Biochemist: The target is the dihydroxyacetone kinase transcriptional activator DhaS.

Target sequence: MAQTTKRALEASLKKLLLRKPLNKITINDITEDCGVNRMTFYYHFKDIYDLVDWILVEDATEALEGHQDFETWSDAFRDMLEKVQANRVLVLNVYRSISREQVEQYLYKMLDPLLRMFIERENIPVQEEDKQFIIDFYKYGFVGMVLEWIRRDMKTEPAIMAERLNTMMHGDLKRALLRFSTDGRASKIDE

Starting minibinder: MSNRSLLSFLFLLFFLLFFFFFNFFFSSSGSSSEDGKEFFREALEVFRESSEEFREEFREEEREE

Backbone model:
């Protein structure tokens, strides 16, 4: 019951996005389209952006659950890209209504601790300034590539994008860390 | 309004970027599916903490109007 109502609200929002941008859609527009009252909407969501959050998080969760027994991460990655592409109209609507600079700054803030977890997992001694340089390189590059893909209407197919990135980037993090290492593994023997 | 649109876009992009990083770093290392699932759960915690911080920031902005 609750899930059915949430899916009806989602379908109405996606339908309305074909006609007008997200910032012009009201809760009344959505509830009138799917035949529920405003109290029903507020029972499930605080505002329209809460509904958008639920849609995106739910689709990401479905991608992960669909691959609980998957053989490789490339299948999960491809499926996630397909989910983003399946939400193309919503994603482009949101993209056009925001400041790219603000998006970049928030993404950098969210990605810093994640990238640090990847780096620390390698257990290679590197000066903190050099670690941050490596983090910055990857976060600027990936954020730039993702935002450009969205700006270009997601034209590159997910499978091709994943293959190119995998071909270019495999093993690169560990090699970068070794080249910056303070214990001399890559640059000096007398350490 | 535009700040609320920002939060929604960040949720989508975080998941997309998360899978980009997982694909490169775990595929290269030969990590098991179980290791990837555990790391995914940790990344979701970072996502949840970041999203709560952003939502609180928007609430404070609204009160100061």
């Amino acid at each position: 019951m609750a899930q059915t109502t949430k899916r009806a609200l989602e379908a109405s929002l996606k339908k309305l996005l074909l006609r007008k941008p997200l910032n012009k859609i009201t809760i009344n527009d959505i509830t009138e389209d799917c035949g529920v009252n405003r109290m029903t909407f507020y029972y499930h969501f605080k505002d329209i952006y809460d509904l958008v959050d639920w849609i995106l998080v739910e689709d990401a969760t479905e991608a992960l659950e669909g691959h609980q027994d998957f053989e490789t991460w490339s299948d999960a990655f491809r499926d996630m890209l397909e989910k983003v592409q399946a939400n193309r109209v919503l994603v482009l609507n949101v993209y056009r209504s925001i400041s790219r600079e603000q998006v970049e700054q928030y993404l950098y803030k969210m990605l810093d601790p994640l990238l640090r977890m990847f780096i620390e997992r390698e257990n290679i001694p590197v000066q903190e300034e050099d670690k941050q340089f490596i983090i910055d390189f990857y976060k600027y590059g990936f954020v730039g590539m993702v935002l450009e893909w969205i700006r270009r209407d997601m034209k590159t197919e997910p499978a091709i994008m994943a293959e190119r990135l995998n071909t270019m980037m495999h093993g690169d993090l560990k090699r970068a860390l070794l080249r910056f290492s303070t214990d001399g593994r890559a640059s000096k023997i007398d350490e | 309004m535009s700040n609320r649109s920002l939060l929604s876009f960040l949720f989508l992009l975080f998941f997309l970027l998360f899978f980009f990083f997982f694909n490169f770093f775990f595929s290269s290392s030969g990590s098991s599916s179980e290791d990837g699932k555990e790391f995914f759960r940790e990344a979701l915690e970072v996502f949840r903490e970041s999203s709560e911080e952003f939502r609180e920031e928007f609430r404070e902005e609204e009160r100061e109007e």

Structural biologist: Every structure and binding outcome here is a computed prediction, not an experimental measurement.

Biochemist: The first candidate has three edits in the binder's second helix: Phe39 to Leu, Ser50 to Gln and Phe54 to Leu. The old residues touch the target's Met117 and Phe118, Met110, and Tyr106, respectively. What happens to binding?

Structural biologist: Predicted binding increases, so this becomes the reference, our best design so far. The pose shifts, and the positions keep their partners while adding the target's Arg121, Pro113 and Met110, respectively. No single edit can take the credit.

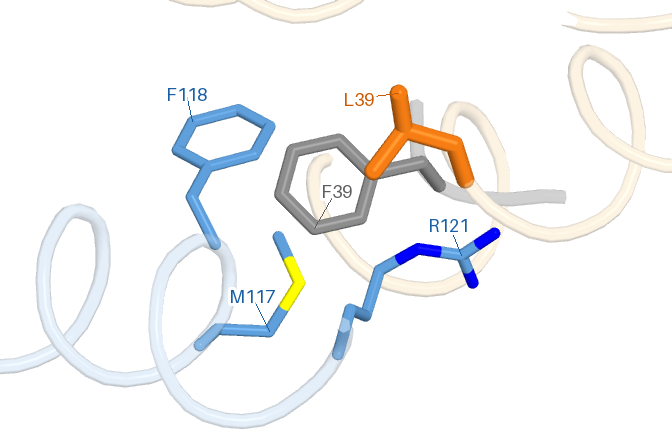
Phe39 to Leu beside the target's Met117, Phe118 and Arg121, with the old binder overlaid on the new pose, the old side chain gray, the new orange and target residues blue. The close-ups each come from a single predicted structure, whose polar contacts are dashed; a bond that most other predictions lack is treated as absent in the text.

Biochemist: In the first helix, Phe15 lies against the target's Ala60 and Met80. Does Phe15 to Leu gain or lose affinity?

Structural biologist: It gains predicted affinity and joins the reference. Leucine keeps both partners, so the contacts don't explain the gain; perhaps it fits more easily than a rigid ring.

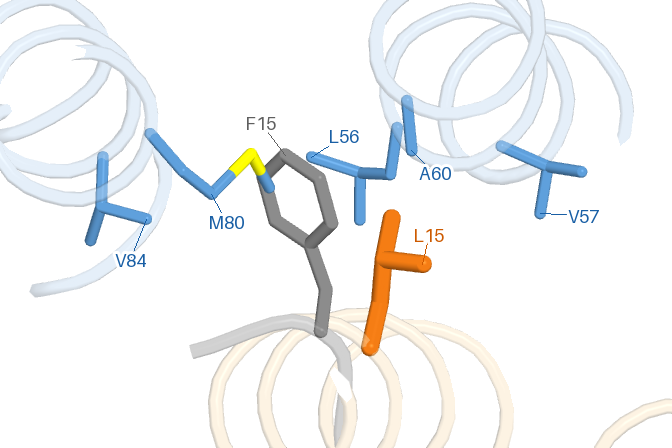
Phe15 to Leu near the target's Ala60 and Met80.

Biochemist: Gln50 touches the target's Met110 and Pro113. Would Gln50 to Asn hurt binding?

Structural biologist: Yes, it's predicted to hurt, so glutamine stays. The shorter amide trades Pro113 for Lys109, and the binder's Glu57 loses its salt bridge to that lysine. Glutamine's extra reach probably helps.

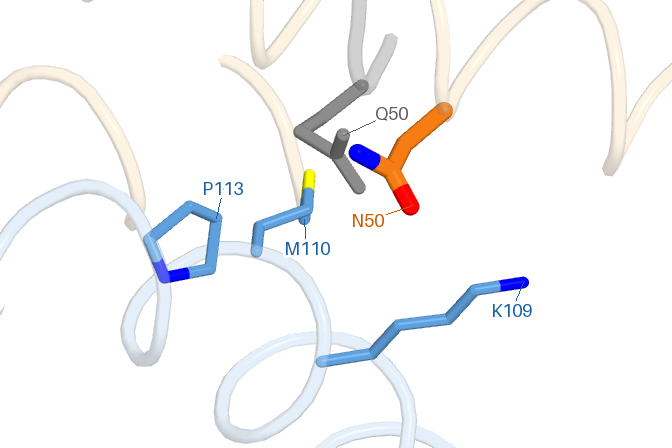
Gln50 to Asn with the target's Lys109, Met110 and Pro113.

Biochemist: Phe24 sits among the target's Tyr138, Phe142 and Met169. Does Phe24 to Gly reduce affinity?

Structural biologist: Yes, modelled affinity decreases, and we keep the reference. Glycine only grazes the target around Met169. It probably leaves hydrophobic space unfilled and may loosen the helix.

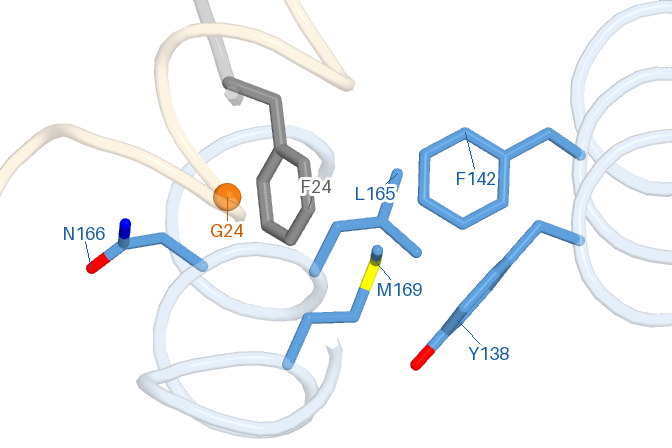
Phe24 to Gly with the target's Tyr138, Phe142 and Met169.

Biochemist: Next door, Phe25 contacts the target's Leu115, Phe118, Tyr138 and Leu173. Is Phe25 to Arg an improvement or a liability?

Structural biologist: A major predicted liability, so it's dropped. Arginine keeps only Phe118 of those partners and lands near the target's Arg121. Lost hydrophobic packing and repulsion between positive charges likely both contribute.

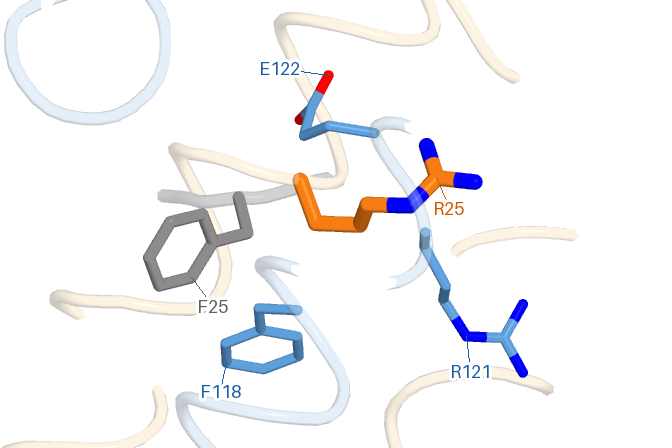
Phe25 to Arg near the target's Phe118 and Arg121, with the old binder overlaid on the new pose.

Biochemist: Asn23 rests on the target's Trp73 and Phe77. Relative to the reference, would Asn23 to Val raise or lower binding?

Structural biologist: Lower it, by prediction, so asparagine remains. Valine touches the same rings, while the binder's Phe20 loses the target's Phe142. The cause is unclear, but hydrophobicity alone doesn't seem to suffice.

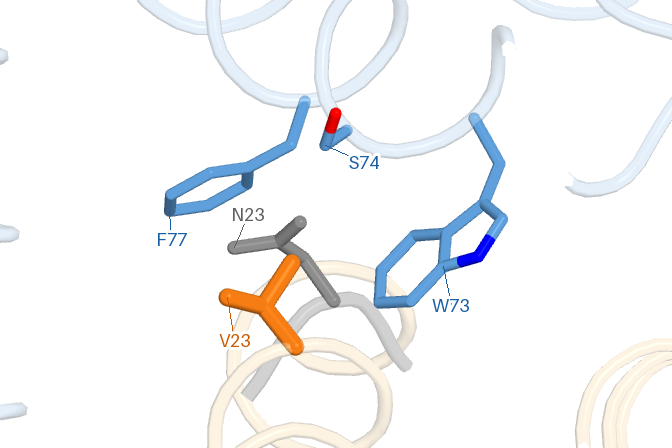
Asn23 to Val with the target's Trp73 and Phe77.

Biochemist: Leu54 covers the target's Tyr106 and Met110. What happens with Leu54 to Ala?

Structural biologist: Computed binding drops sharply, and leucine stays. Alanine loses Met110 and hardly reaches Tyr106, so a methyl group is probably too small for this patch.

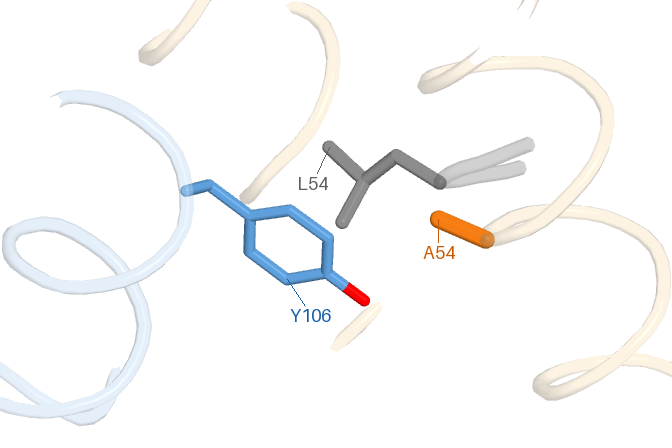
Leu54 to Ala beside the target's Tyr106, with the old binder overlaid on the new pose.

Biochemist: Leu10 meets the target's Val103, Tyr106 and Leu107. Does Leu10 to Tyr gain or lose affinity?

Structural biologist: It loses affinity in the prediction and is set aside. Tyrosine keeps Val103 and Tyr106 but misses Leu107, suggesting that a long, flat ring fits less well than branched leucine.

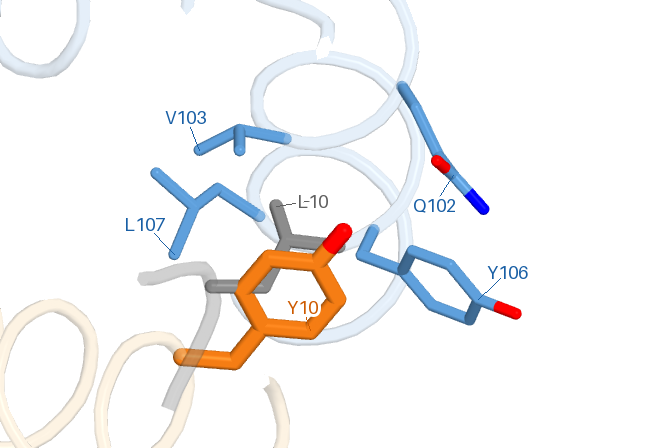
Leu10 to Tyr with the target's Val103, Tyr106 and Leu107.

Biochemist: Back to Gln50, on the target's Met110 and Pro113. Would Gln50 to Arg hurt?

Structural biologist: Yes, it's predicted to hurt badly, so the reference stands. Arginine keeps both partners, which leaves the drop unexplained by its contacts. Positive charge near the target's Lys109 might be unwelcome.

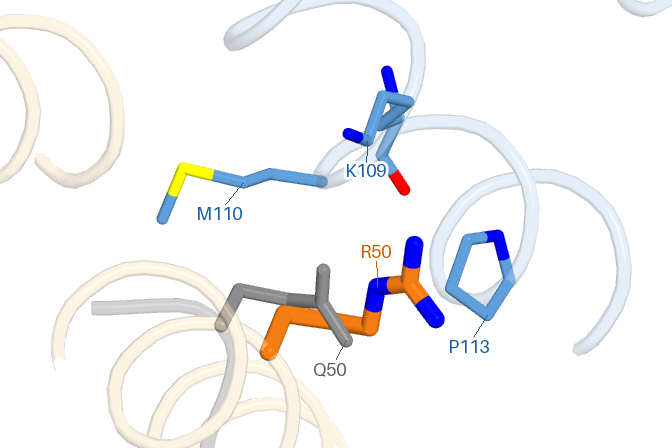
Gln50 to Arg with the target's Lys109, Met110 and Pro113.

Biochemist: Arg4 forms a salt bridge with the target's Asp47. Does Arg4 to Lys reduce affinity?

Structural biologist: Yes, predicted affinity decreases, and arginine stays. Lysine lies against the target's Tyr49 without making the bridge. The charge is the same, so arginine's reach and broad hydrogen-bonding tip probably matter.

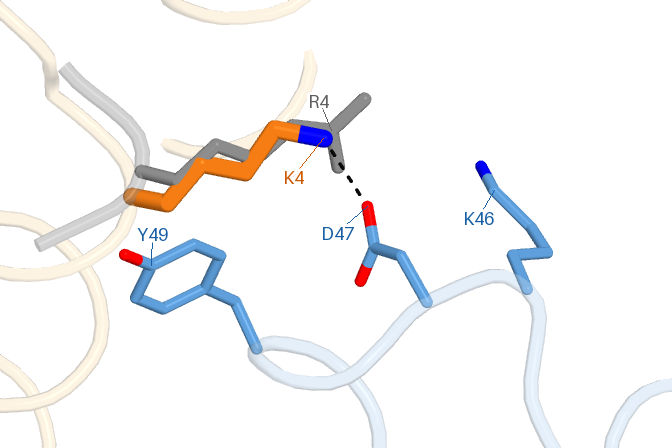
Arg4 to Lys with the target's Asp47 and Tyr49.

Biochemist: Leu12 touches the target's Val84. Does Leu12 to Tyr improve binding, or is it a liability?

Structural biologist: It improves modelled binding and enters the reference. Tyrosine keeps Val84, adds the target's Leu56, Met80 and Val91, and hydrogen-bonds to Asn87. The ring seems to fill spare hydrophobic space while its hydroxyl finds a polar partner.

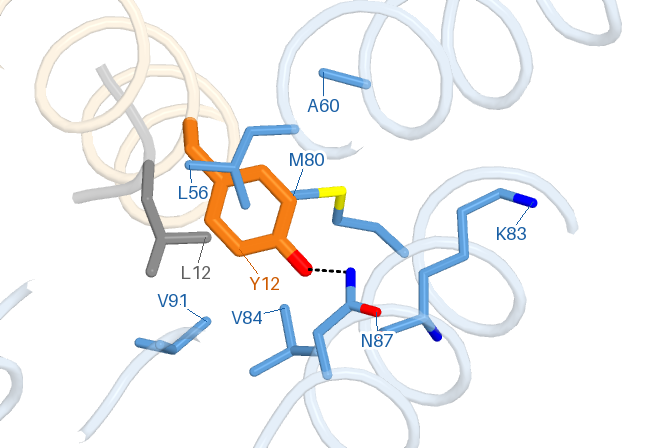
Leu12 to Tyr among the target's Leu56, Met80, Val84, Asn87 and Val91.

Biochemist: Phe40 lies against the target's Trp73 and its loop residues Gln68, Asp69 and Phe70. Would Phe40 to Trp raise or lower binding?

Structural biologist: Raise it, the prediction says, so we carry it forward. Tryptophan keeps those partners, adds His67 and hydrogen-bonds to the Gln68 backbone. A larger ring with an NH donor plausibly suits this loop. The binder's Tyr12 also gains a hydrogen bond to the target's Asp59.

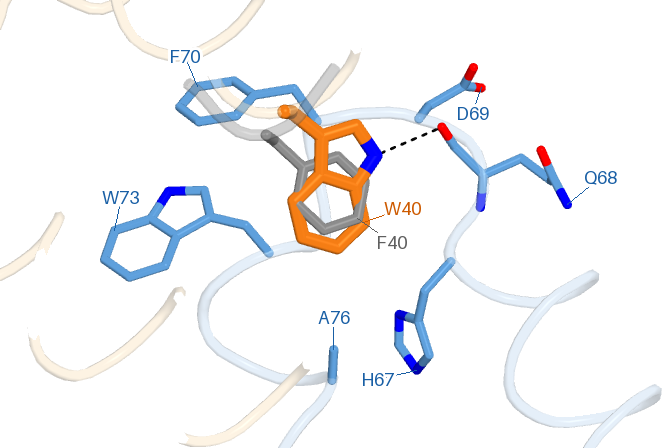
Phe40 to Trp with the target's His67, Gln68, Asp69, Phe70 and Trp73.

Biochemist: Phe9 nestles among the target's Val94, Tyr95, Ile98 and Val103. What happens with Phe9 to Lys?

Structural biologist: Predicted binding falls steeply, and phenylalanine stays. The complex is too uncertain to describe new contacts, but burying a charge in that hydrophobic pocket would likely be costly.

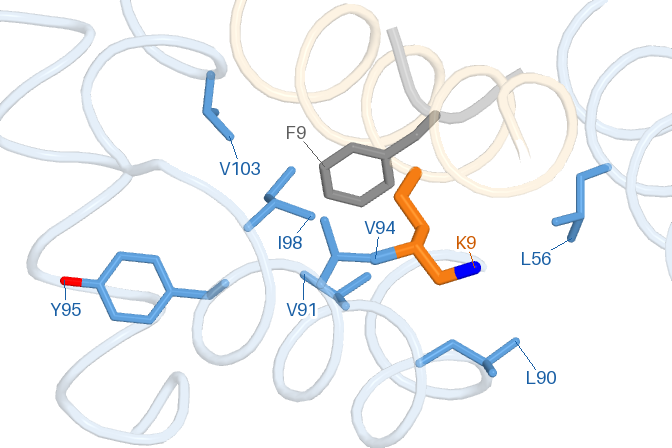
Phe9 to Lys with the target's Val94, Tyr95, Ile98 and Val103.

Biochemist: Ser5 hydrogen-bonds to the target's Asp53. Does Ser5 to Leu gain or lose affinity?

Structural biologist: Neither; computed affinity is about the same, so serine remains. Leucine gives up the hydrogen bond and touches the target's Tyr49 and Val52, perhaps an even trade.

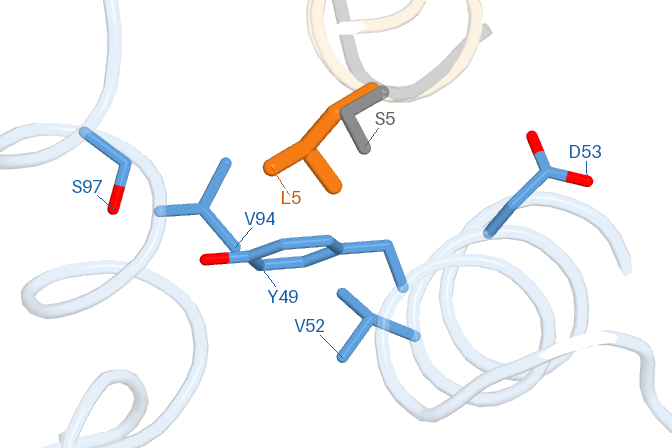
Ser5 to Leu with the target's Tyr49, Val52 and Asp53.

Biochemist: Would replacing that same Asp53 partner with an acid, Ser5 to Glu, hurt?

Structural biologist: No real effect is predicted, and the reference is unchanged. Glutamate rests on the target's Tyr49, while the binder's Arg4 loses a salt bridge, by now with the target's Asp50. Since leucine is tolerated too, serine's hydrogen bond looks dispensable.

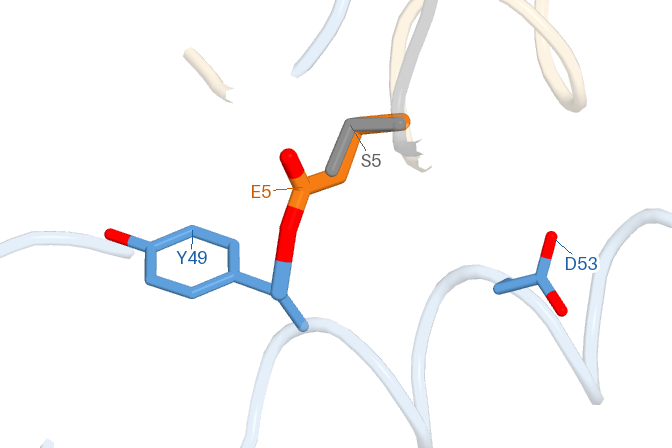
Ser5 to Glu with the target's Tyr49 and Asp53.

Biochemist: Phe14 contacts the target's Met110 and Leu111. Does Phe14 to Val reduce affinity?

Structural biologist: Yes, predicted affinity falls a long way, so we keep phenylalanine. Valine holds Met110 but loses Leu111. It is probably too short, and its branching near the backbone is less favorable in a helix.

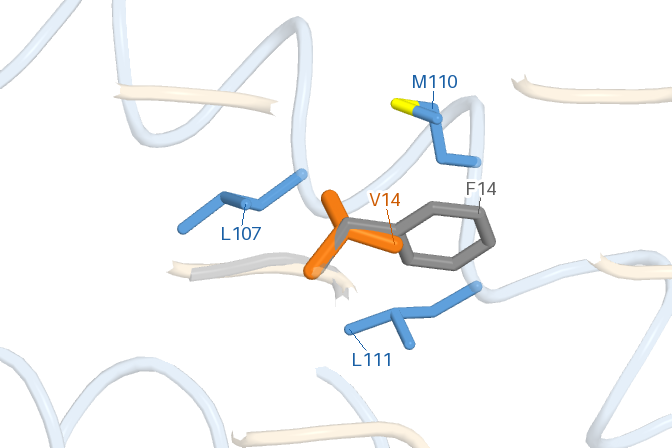
Phe14 to Val with the target's Met110 and Leu111.

Biochemist: Phe11 touches the target's Ala60. Is Phe11 to Ile an improvement or a liability?

Structural biologist: Neither; it's modelled as roughly neutral and isn't adopted. Isoleucine leaves Ala60 and merely brushes the target's Met110, suggesting this ring contributes little.

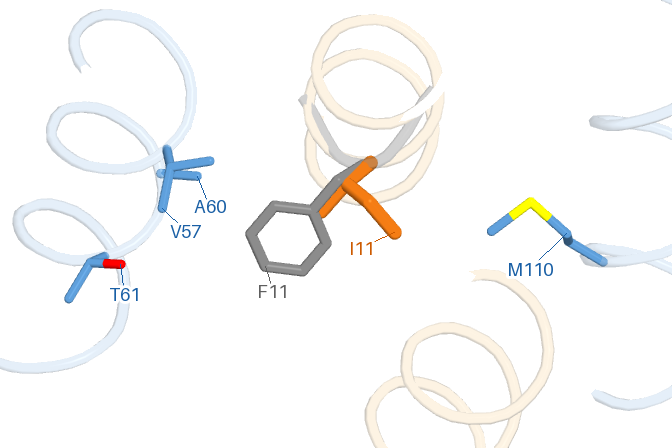
Phe11 to Ile with the target's Ala60 and Met110.

Biochemist: Consider Leu6 to Gln, Phe9 to Leu and Gly36 to Val together. Leu6 touches the target's Gln102, Phe9 fills the pocket from Val94 to Val103, and Gly36 skims Phe70. Would this candidate raise or lower binding?

Structural biologist: Lower it greatly, in the prediction, so none is kept. Gln6 hydrogen-bonds to the target's Gln102 and touches Ile98, and Val36 settles against Phe70, but Leu9 loses Ile98 and Val103. An underfilled pocket is a plausible cause, though the edits can't be separated.

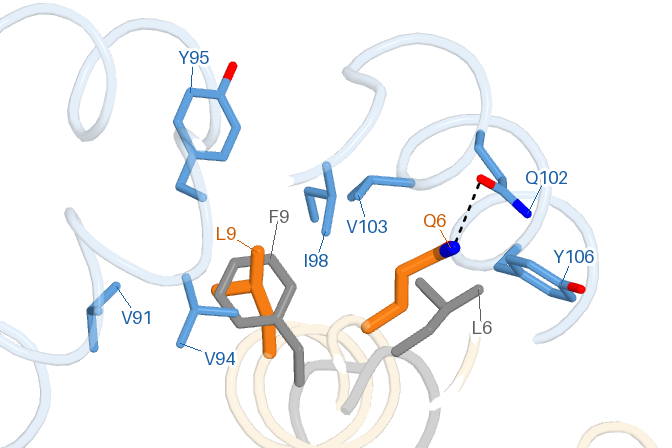
Phe9 to Leu and Leu6 to Gln with the target's Val94, Tyr95, Ile98, Gln102 and Val103.

Biochemist: Which design is best overall?

Structural biologist: The one carrying Leu12 to Tyr, Phe15 to Leu, Phe39 to Leu, Phe40 to Trp, Ser50 to Gln and Phe54 to Leu. It is predicted to bind far better than the start, with a confidently modelled interface.

Final sequence: MSNRSLLSFLFYLFLLLFFFFFNFFFSSSGSSSEDGKELWREALEVFREQSEELREEFREEEREE

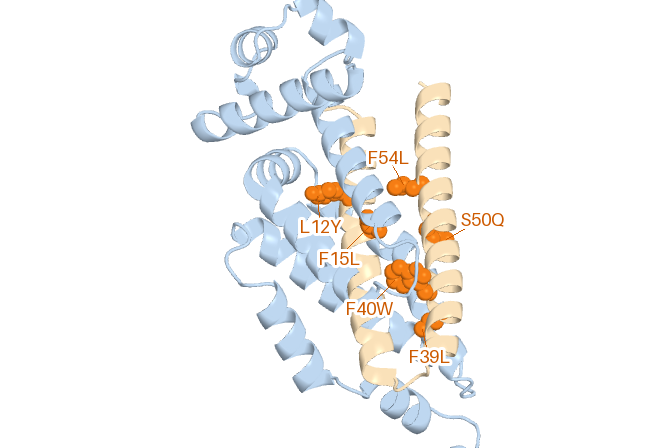
The whole final complex, with the target pale blue, the binder pale orange and side chains that differ from the start as orange spheres.

Biochemist: So what does this target want from a binder?

Structural biologist: The predictions favor a first helix that fills a long hydrophobic surface, with the binder's Phe9, Phe14, Phe24 and Phe25 as anchors and leucine at 10 and 15. On the second helix, they favor leucine over alanine at 54 and neutral glutamine over asparagine or arginine at 50.

They also favor rings that both pack and hydrogen-bond: Tyr12 reaching the target's Asn87 and Asp59, and Trp40 against the loop around its Gln68. The binder's Arg4 and Asn23 are worth keeping, while positions 5 and 11 look more forgiving.

They disfavor positive charge at binder positions 9, 25 and 50, and small side chains at 14, 24 and 54. Extra bulk seems useful only where it fits, as tyrosine does at 12 but not at 10.